# Side-chain changes in a minibinder for a mitochondrial protease subunit

The target was mitochondrial inner membrane protease subunit 2 from Steinernema.

Target sequence: MPIAIPRLLSLCLKPAKFFGVFFGGVYIGVELRCKEGVLGYHVLTFTGISMQPTLTPIKPRLLGRHVNRCRIRRGDIVCILVPHPAGNGEMKTAIKRVIGLPGEEVWNDRKEAWEPVPEGHVYVLGDNRKVSRDSRRYGAVPIENIKKKIVLQYRPLKLSLKYKESDDSSIVRQKQ

Starting minibinder: MTKEQAERILIALLDISEAAGFGEHYEGGIEKPPRKLSPKEKEVKAILDMMIQIILDKLEALQ

The predicted pose of the binder on its target:
């Protein structure tokens, strides 16, 4: 057996030293992406139907990543702390879509009123509008309550979680 | 690399992450705290997350 193969594997398996010498630019790029919250993936499962049909199983297999301060955009699906239905000050984790951003208003079809999105808040809705308990019930939610951004579903694989967003442009407006 | 090959690799990486116990579970909106990972497990998870990122970047480039 050639000794060279184990030695080559040993060189490939010393990543800290090797990366520091040969991938300085790549290392800086990875470090910058880490600071922006690009790394930090989690496989997660969630029970609920509020994101149907986008998340088609009742218990979808999801890939999420930790949010970093400023990477939340309209249409993102987020894992977010929201008021518990019991109304006793407890919080629970929900998966919802970001529809309203700070400085906007969102139409609440249950109250038949435009609701403002304050600074530092987001307005979230479930894609299954009929059954979802969301910002139409508990109002806009602080951005710091967002824990993860949902990137994809992987069983079955669904790389794009974009909602059919033609209807959402009519329910969001700039604050007057 | 083809889109189908990249997708197969992604699913395998995510299956490995779940099997290694790096996954989270939410029932009724209640999360159990993630289990505390040993230093070796943290290193393995960091490598796995890097591989996931590389494959996600590849899939985006193949669009």
């Amino acid at each position: 057996m050639p000794i060279a193969i184990p030695r080559l594997l040993s060189l490939c398996l010393k990543p800290a030293k090797f990366f520091g010498v040969f991938f300085g630019g790549v290392y800086i790029g990875v470090e910058l992406r880490c600071k922006e919250g690009v790394l930090g993936y989690h496989v997660l499962t969630f029970t609920g139907i509020s994101m149907q049909p986008t998340l088609t199983p009742i218990k979808p297999r999801l890939l999420g990543r930790h949010v970093n301060r400023c990477r939340i955009r309209r249409g993102d699906i987020v894992c977010i702390l929201v008021p518990h239905p019991a109304g006793n000050g407890e919080m629970k984790t929900a998966i919802k879509r970001v529809i309203g951003l700070p400085g906007e208003e969102v139409w609440n079809d249950r109250k038949e009123a435009w609701e403002p999105v304050p600074e530092g808040h987001v307005y979230v809705l479930g894609d299954n509008r009929k059954v979802s308990r969301d910002s139409r019930r508990y109002g806009a939610v602080p951005i710091e309550n967002i824990k993860k951004k949902i990137v994809l579903q992987y069983r079955p694989l669904k790389l794009s979680l974009k909602y059919k967003e033609s209807d959402d442009s009519s329910i969001v407006r700039q604050k007057q | 690399m083809t889109k189908e090959q990249a997708e197969r690799i992604l699913i395998a990486l995510l299956d490995i992450s779940e099997a290694a116990g790096f996954g989270e579970h939410y029932e009724g909106g209640i999360e159990k705290p993630p289990r505390k990972l040993s230093p070796k497990e943290k290193e393995v998870k960091a490598i796995l997350d890097m591989m996931i990122q590389i494959i996600l970047d590849k899939l985006e480039a193949l669009q």

Every structure and outcome described here was computed from models of the binding interface, and none was measured.

## 1. Binder positions 18 and 59

Glu18Gln/Leu59Glu was predicted to bind far more weakly than the starting design, and yielded no reliable model of the complex. In the binder's first helix, Glu18 had formed a salt bridge with target Arg61 and a hydrogen bond with target Tyr154. In its second helix, Leu59 had rested against target Leu159. Losing the first charge or placing a new one beside a leucine could each have been costly.

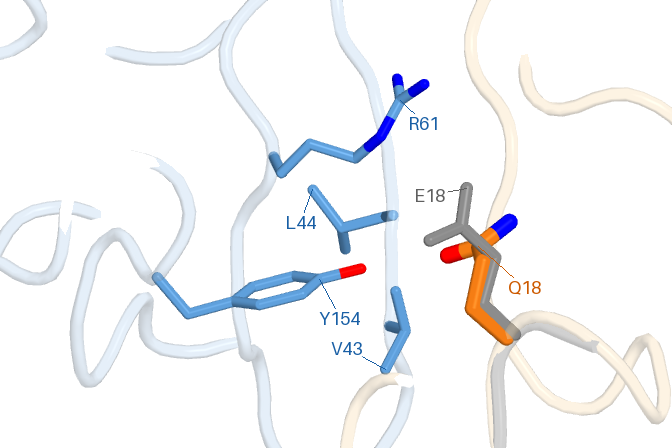
Glu18Gln overlaid on the earlier pose near target Arg61 and Tyr154, with the old side chain gray, the new one orange and target residues blue. Dashes in these pictures mark polar contacts in a single prediction; the text counts only contacts that most of the models share.

## 2. Binder position 56

With Leu56Val, the modelled interaction got weaker. Leucine in the second helix had lain against target Tyr41, whereas valine only grazed Tyr41, Leu63 and Val151. Being one carbon shorter, it probably could not fill this hydrophobic patch.

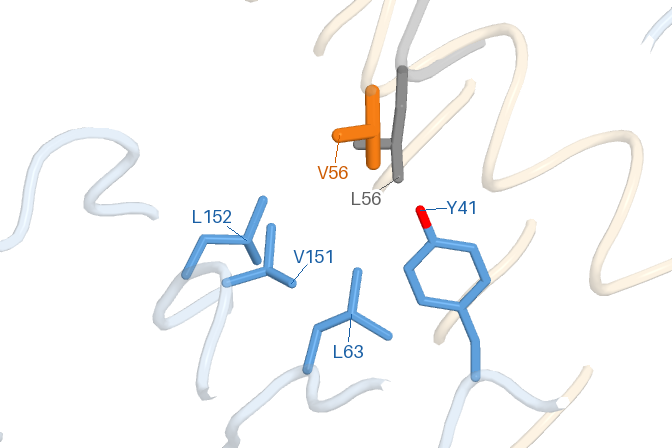
Leu56Val beside target Tyr41, Leu63 and Val151.

## 3. Binder position 14

Leu14Tyr underperformed badly in silico, leaving the binder without a dependable placement. Leu14, in the first helix, had nestled against target Leu63 and Tyr154. A rigid ring tipped with a hydroxyl may have been too large or too polar for that space.

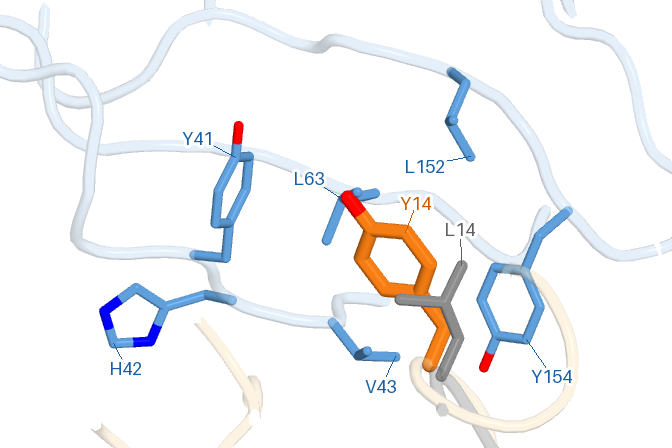
Leu14Tyr superimposed on the earlier pose, near target Val43, Leu63 and Tyr154.

## 4. Binder position 59

Leu59Phe was expected to hurt binding. Both side chains met target Leu159, so the contacts did not explain the decline. The larger ring found no additional partner.

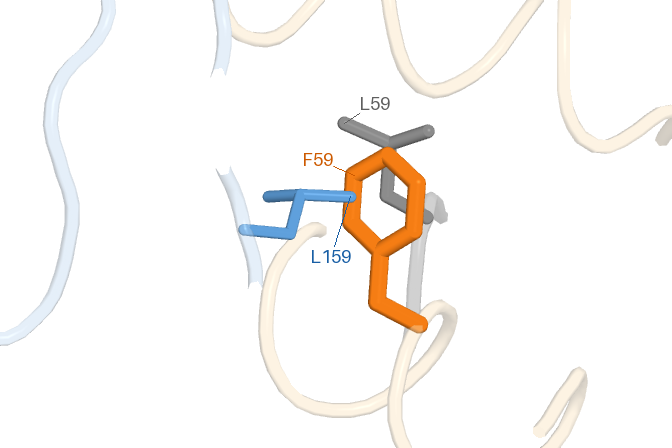
Leu59Phe next to target Leu159.

## 5. Binder positions 26 and 56

Tyr26Met/Leu56Glu was predicted to impair binding severely, and its bound arrangement was uncertain. Tyr26, in the binder's strand, had made backbone hydrogen bonds with target Thr45 and Thr47 while leaning on Phe46 and Thr93. Methionine removed its ring, and glutamate put a charge where Leu56 had covered target Tyr41. Either could have been responsible.

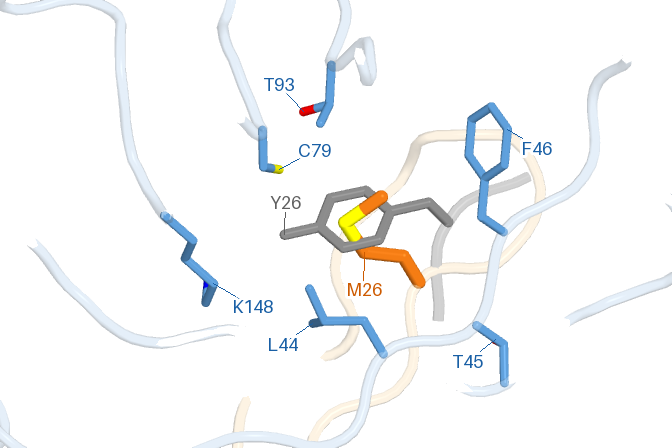
Tyr26Met among target Thr45, Phe46 and Thr93.

## 6. Binder positions 22 and 31

Phe22Ala/Glu31Asp left predicted binding about the same and was not retained. Both positions lay in loops. Phe22 had only brushed target His42, and alanine brushed Val43. Unlike Glu31, which had no lasting partner, Asp31 hydrogen-bonded to target Thr93. However, binder Gly29 lost its backbone bond to that threonine and Glu24 its packing against target His42, so gains and losses may have cancelled.

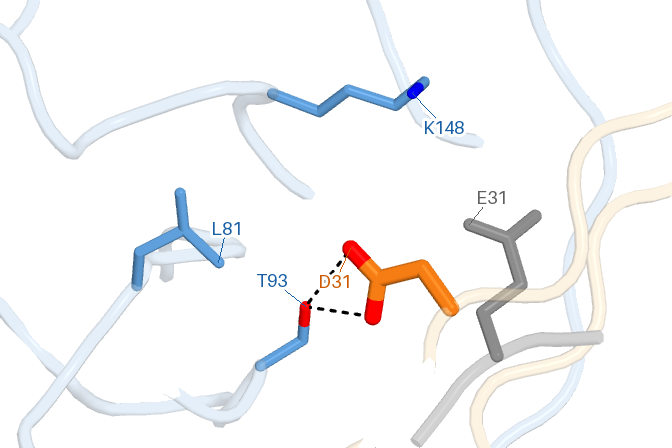
Glu31Asp near target Leu81, Thr93 and Lys148.

## 7. Binder positions 10 and 53

The modelled interaction got much weaker with Leu10Glu/Gln53Leu, and no trustworthy complex emerged. Leu10 had sat at the fringe of target Leu152, Leu157 and Leu159, an unpromising place for a charge. Gln53, in the second helix, had hydrogen-bonded to target Tyr41 and Arg65, which a leucine side chain cannot do. The two effects could not be separated.

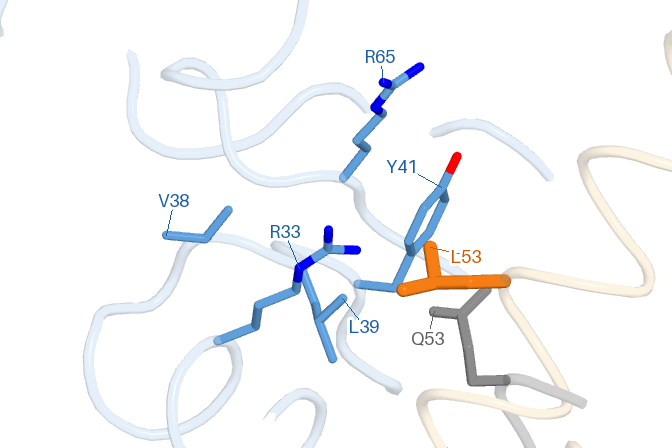
Gln53Leu near target Arg33, Leu39, Tyr41 and Arg65.

## 8. Binder position 49

Asp49Leu was predicted to bind more tightly and became the running best. Aspartate, in the second helix, had touched target Tyr41 and hydrogen-bonded to its backbone. Leucine kept only the nonpolar contact, and binder Lys45 also lost its bond to that backbone. One possible reading was that aspartate's bond had not repaid the cost of stripping water from its charge.

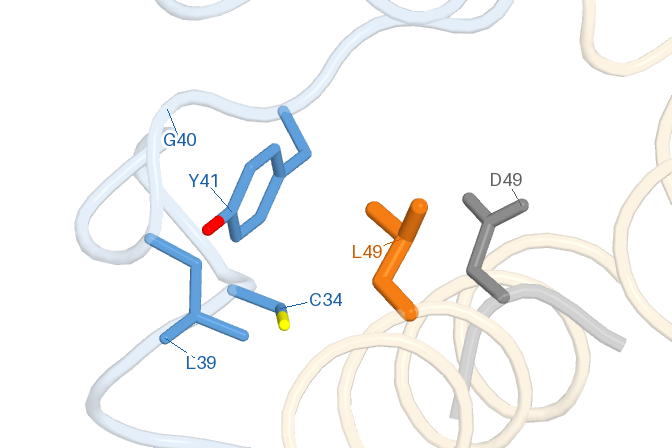
Asp49Leu beside target Leu39, Gly40 and Tyr41.

## 9. Binder positions 47 and 56

Ile47Lys/Leu56Arg underperformed the running best in silico. Position 47, in the second helix, made no persistent target contact with either side chain. Arg56 traded leucine's packing against target Tyr41 for a hydrogen bond and reached Val151 and Leu152. A charge in these hydrophobic surroundings may have been the problem, although an indirect effect of Lys47 remained possible.

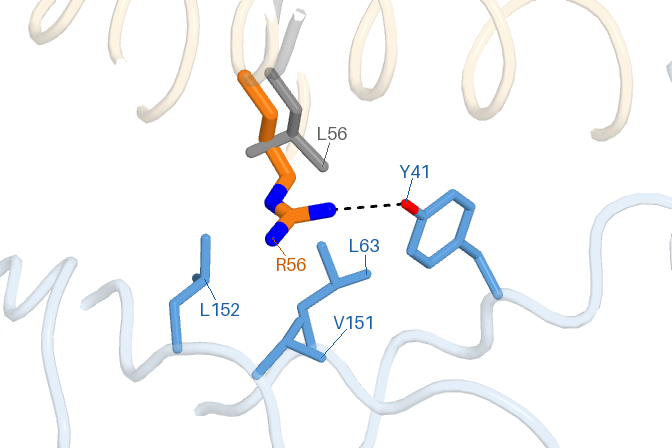
Leu56Arg among target Tyr41, Val151 and Leu152.

## 10. Binder positions 10 and 18

Leu10Tyr/Glu18Leu was expected to hurt binding greatly, and the binder could not be placed with any certainty. Tyrosine added bulk near the target's leucine cluster, while Leu18 could not reproduce glutamate's bonds to target Arg61 and Tyr154. As in variant 1, losing Glu18 accompanied a large decline, but again a second change clouded its role.

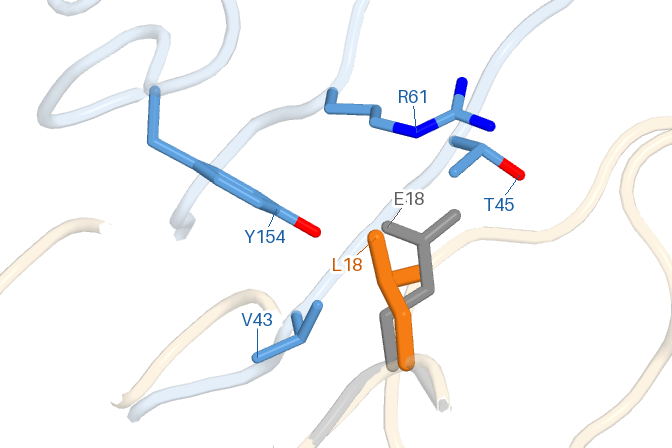
Glu18Leu mapped onto the earlier pose, near target Arg61 and Tyr154.

## 11. Binder position 49

With Leu49Glu, the modelled interaction got stronger, and this variant became the running best. Where leucine had simply touched target Tyr41, glutamate lay against Leu39 and Tyr41 and hydrogen-bonded to the backbone from Val38 through Tyr41. Binder Leu14 and Ser17 also gained contact with target Val43, and Ala46 with Val38, while Glu24 lost its contact with Leu44. Glutamate is one carbon longer than the original aspartate, and that reach probably let its charge find enough backbone partners to be worthwhile.

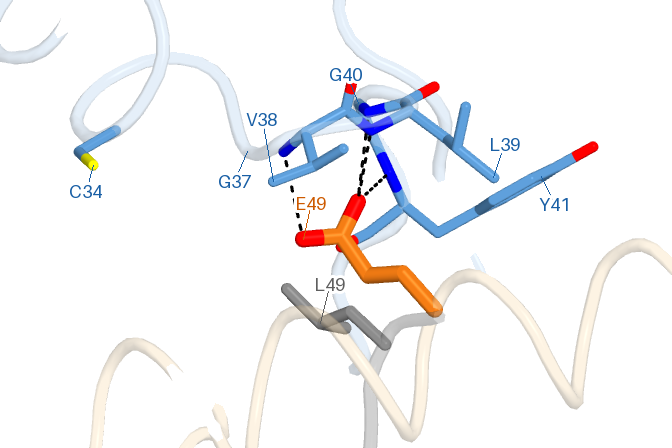
Leu49Glu alongside target Val38, Leu39, Gly40 and Tyr41.

## 12. Binder position 42

Lys42Gln made no appreciable difference to predicted binding and was not carried forward. Neither side chain at this second-helix position engaged the target consistently, which probably made the charge dispensable.

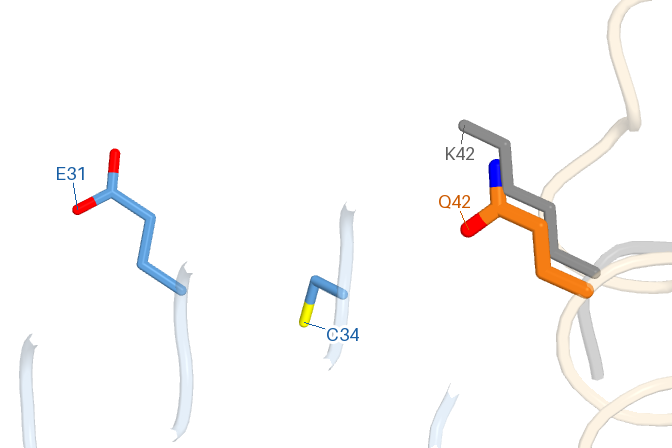
Lys42Gln with target Glu31 and Cys34.

## 13. Binder positions 15 and 23

Asp15Glu/Gly23Ala was predicted to improve binding, and both changes entered the running best. In the first helix, Glu15 preserved aspartate's salt bridge with target Arg155 and also lay against Tyr154. In the loop before the strand, Ala23 turned glycine's glancing contact with target Val43 into firm packing. The new contacts that binder Leu14, Ser17 and Ala46 had made in variant 11 disappeared. Each change added one carbon where it could meet the target, but neither was tested alone.

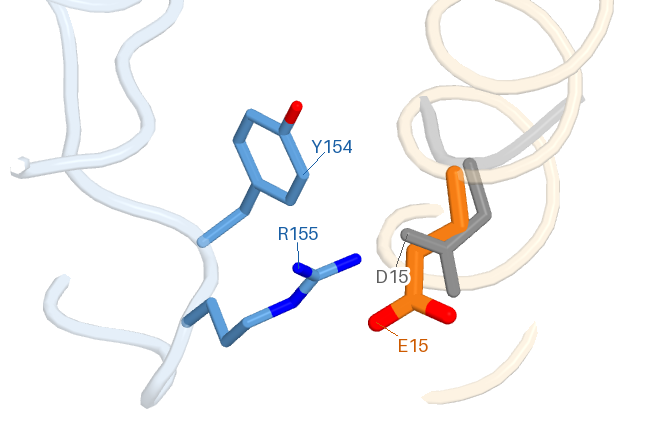
Asp15Glu beside target Tyr154 and Arg155.

## 14. Binder position 49

Glu49Gln was predicted to bind much more weakly. In the running best, glutamate's backbone bonding had narrowed to target Gly40. Glutamine bonded to the Tyr41 backbone instead, and binder Gln53 lost its hydrogen bond to target Arg65. Since the two side chains are nearly the same size, length alone was evidently insufficient. Together with the aspartate and leucine results, this suggested that a carboxylate paid off here only when it could reach the loop properly.

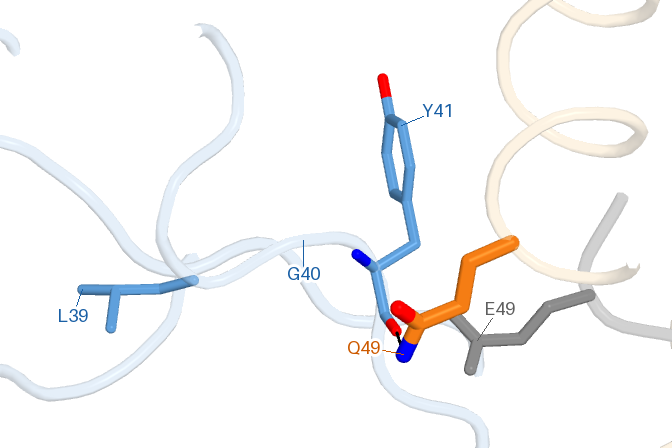
Glu49Gln next to target Leu39, Gly40 and Tyr41.

## 15. Binder positions 7 and 28

Glu7Val/Gly28Thr underperformed in silico by a wide margin. Glu7, in the first helix, had stretched across target Leu157 and Leu159, which the shorter valine scarcely reached. Threonine lost the backbone hydrogen bond that Gly28, in a loop, had made to target Thr47. Despite some new packing elsewhere, the bonds from binder His25 to target Thr45 and from Gly29 to Thr93 also vanished. The loop may have needed glycine's flexibility, although valine could have shared the blame.

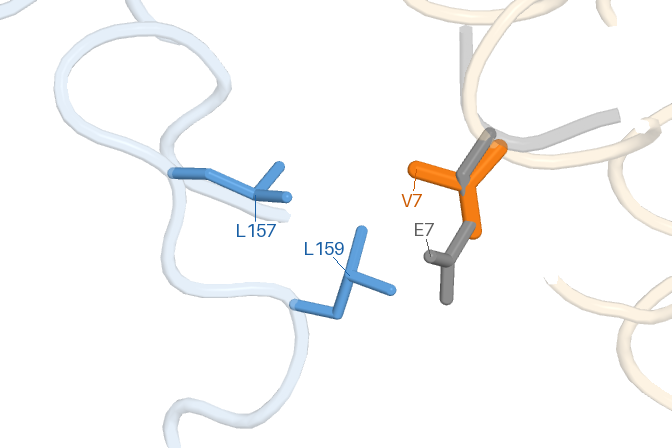
Glu7Val near target Leu157 and Leu159.

## 16. Binder position 26

Tyr26Val was predicted to impair binding. Valine, which suits strands, kept the backbone bonds to target Thr45 and Thr47 and still touched Phe46 and Thr93. Elsewhere, binder Glu31 gained a bond to Thr93, and Ile52 lost contact with target Tyr41. Although the partners at position 26 were unchanged, the aromatic ring probably covered them more fully.

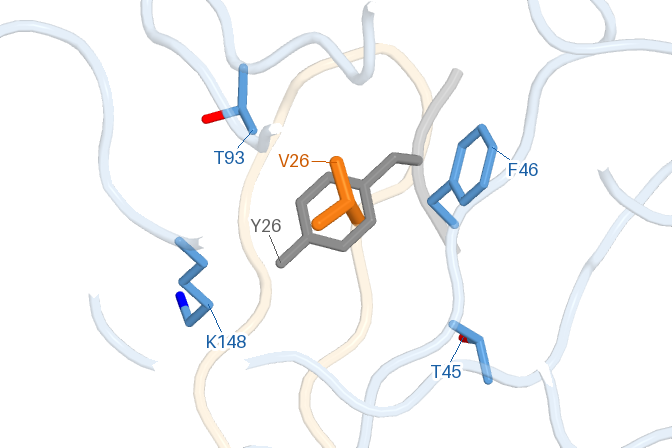
Tyr26Val among target Thr45, Phe46 and Thr93.

## 17. Binder position 27

The modelled interaction got weaker with Glu27Ala. Both side chains at this loop position only skimmed target Thr47. Binder Gly29 lost its backbone bond to target Thr93, but Glu31 gained a bond to Thr93, Lys45 one to the Tyr41 backbone, and Tyr26 a contact with Leu44. These mixed shifts offered no clear explanation.

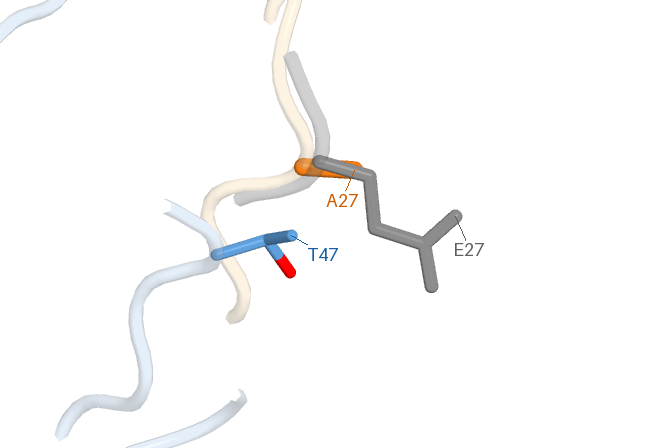
Glu27Ala beside target Thr47.

## 18. Binder positions 14 and 56

Leu14Met/Leu56Trp was expected to hurt binding considerably. Met14 added target Val43 and Leu152 to leucine's partners, and Trp56 extended beyond Tyr41 to Val151, Leu152 and Leu159. However, the binder shifted on the target, and its Glu24 and Glu49 lost their hydrogen bonds to target His42 and Gly40, respectively. The combined bulk probably displaced it, at a cost the extra packing could not offset.

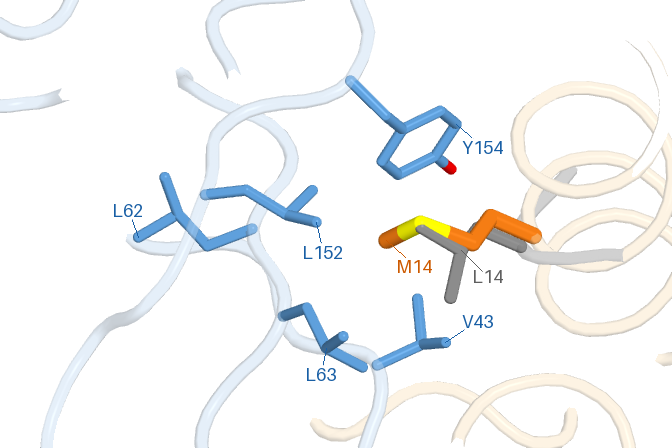
Leu14Met with the old binder overlaid on the new pose, near target Val43, Leu63, Leu152 and Tyr154.

## The resulting design and the target's preferences

The best design overall was variant 13, carrying Asp15Glu/Gly23Ala/Asp49Glu. It was predicted to bind far more tightly than the starting design, with a confidently modelled interface.

Final sequence: MTKEQAERILIALLEISEAAGFAEHYEGGIEKPPRKLSPKEKEVKAILEMMIQIILDKLEALQ

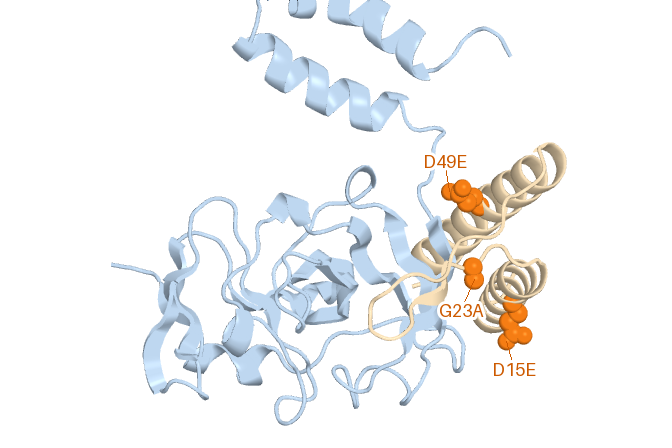
The final complex, with the target pale blue, the binder pale orange and side chains that differ from the start as orange spheres.

The predictions favored a binder strand, Glu24 to Tyr26, paired with the target backbone from Val43 to Thr47. Glu24 also engaged target His42 and Lys148, and tyrosine outperformed valine at position 26. Around the strand, the best model had Ala23 against target Val43, an unchanged Glu27, and glycines at 28 and 29 bonded to target Thr47 and Thr93.

On the helices, the predictions favored leucine at binder positions 14, 56 and 59, facing target Leu63 and Tyr154, Tyr41, and Leu159, respectively. Glu7 and Ile11 covered target Leu157. The preferred polar contacts came from Glu15 and Glu18 at target Arg155 and Arg61, Gln53 at Tyr41 and Arg65, and, most clearly, Glu49 at the loop backbone around Gly40.

The models argued against aromatic rings at binder positions 14 and 59, a shorter side chain at 56, and glutamine at 49. Less certainly, because the changes came in pairs, they disfavored charge or bulk at 10 and 56, and the loss of Glu7, Glu18, Gly28 or Gln53.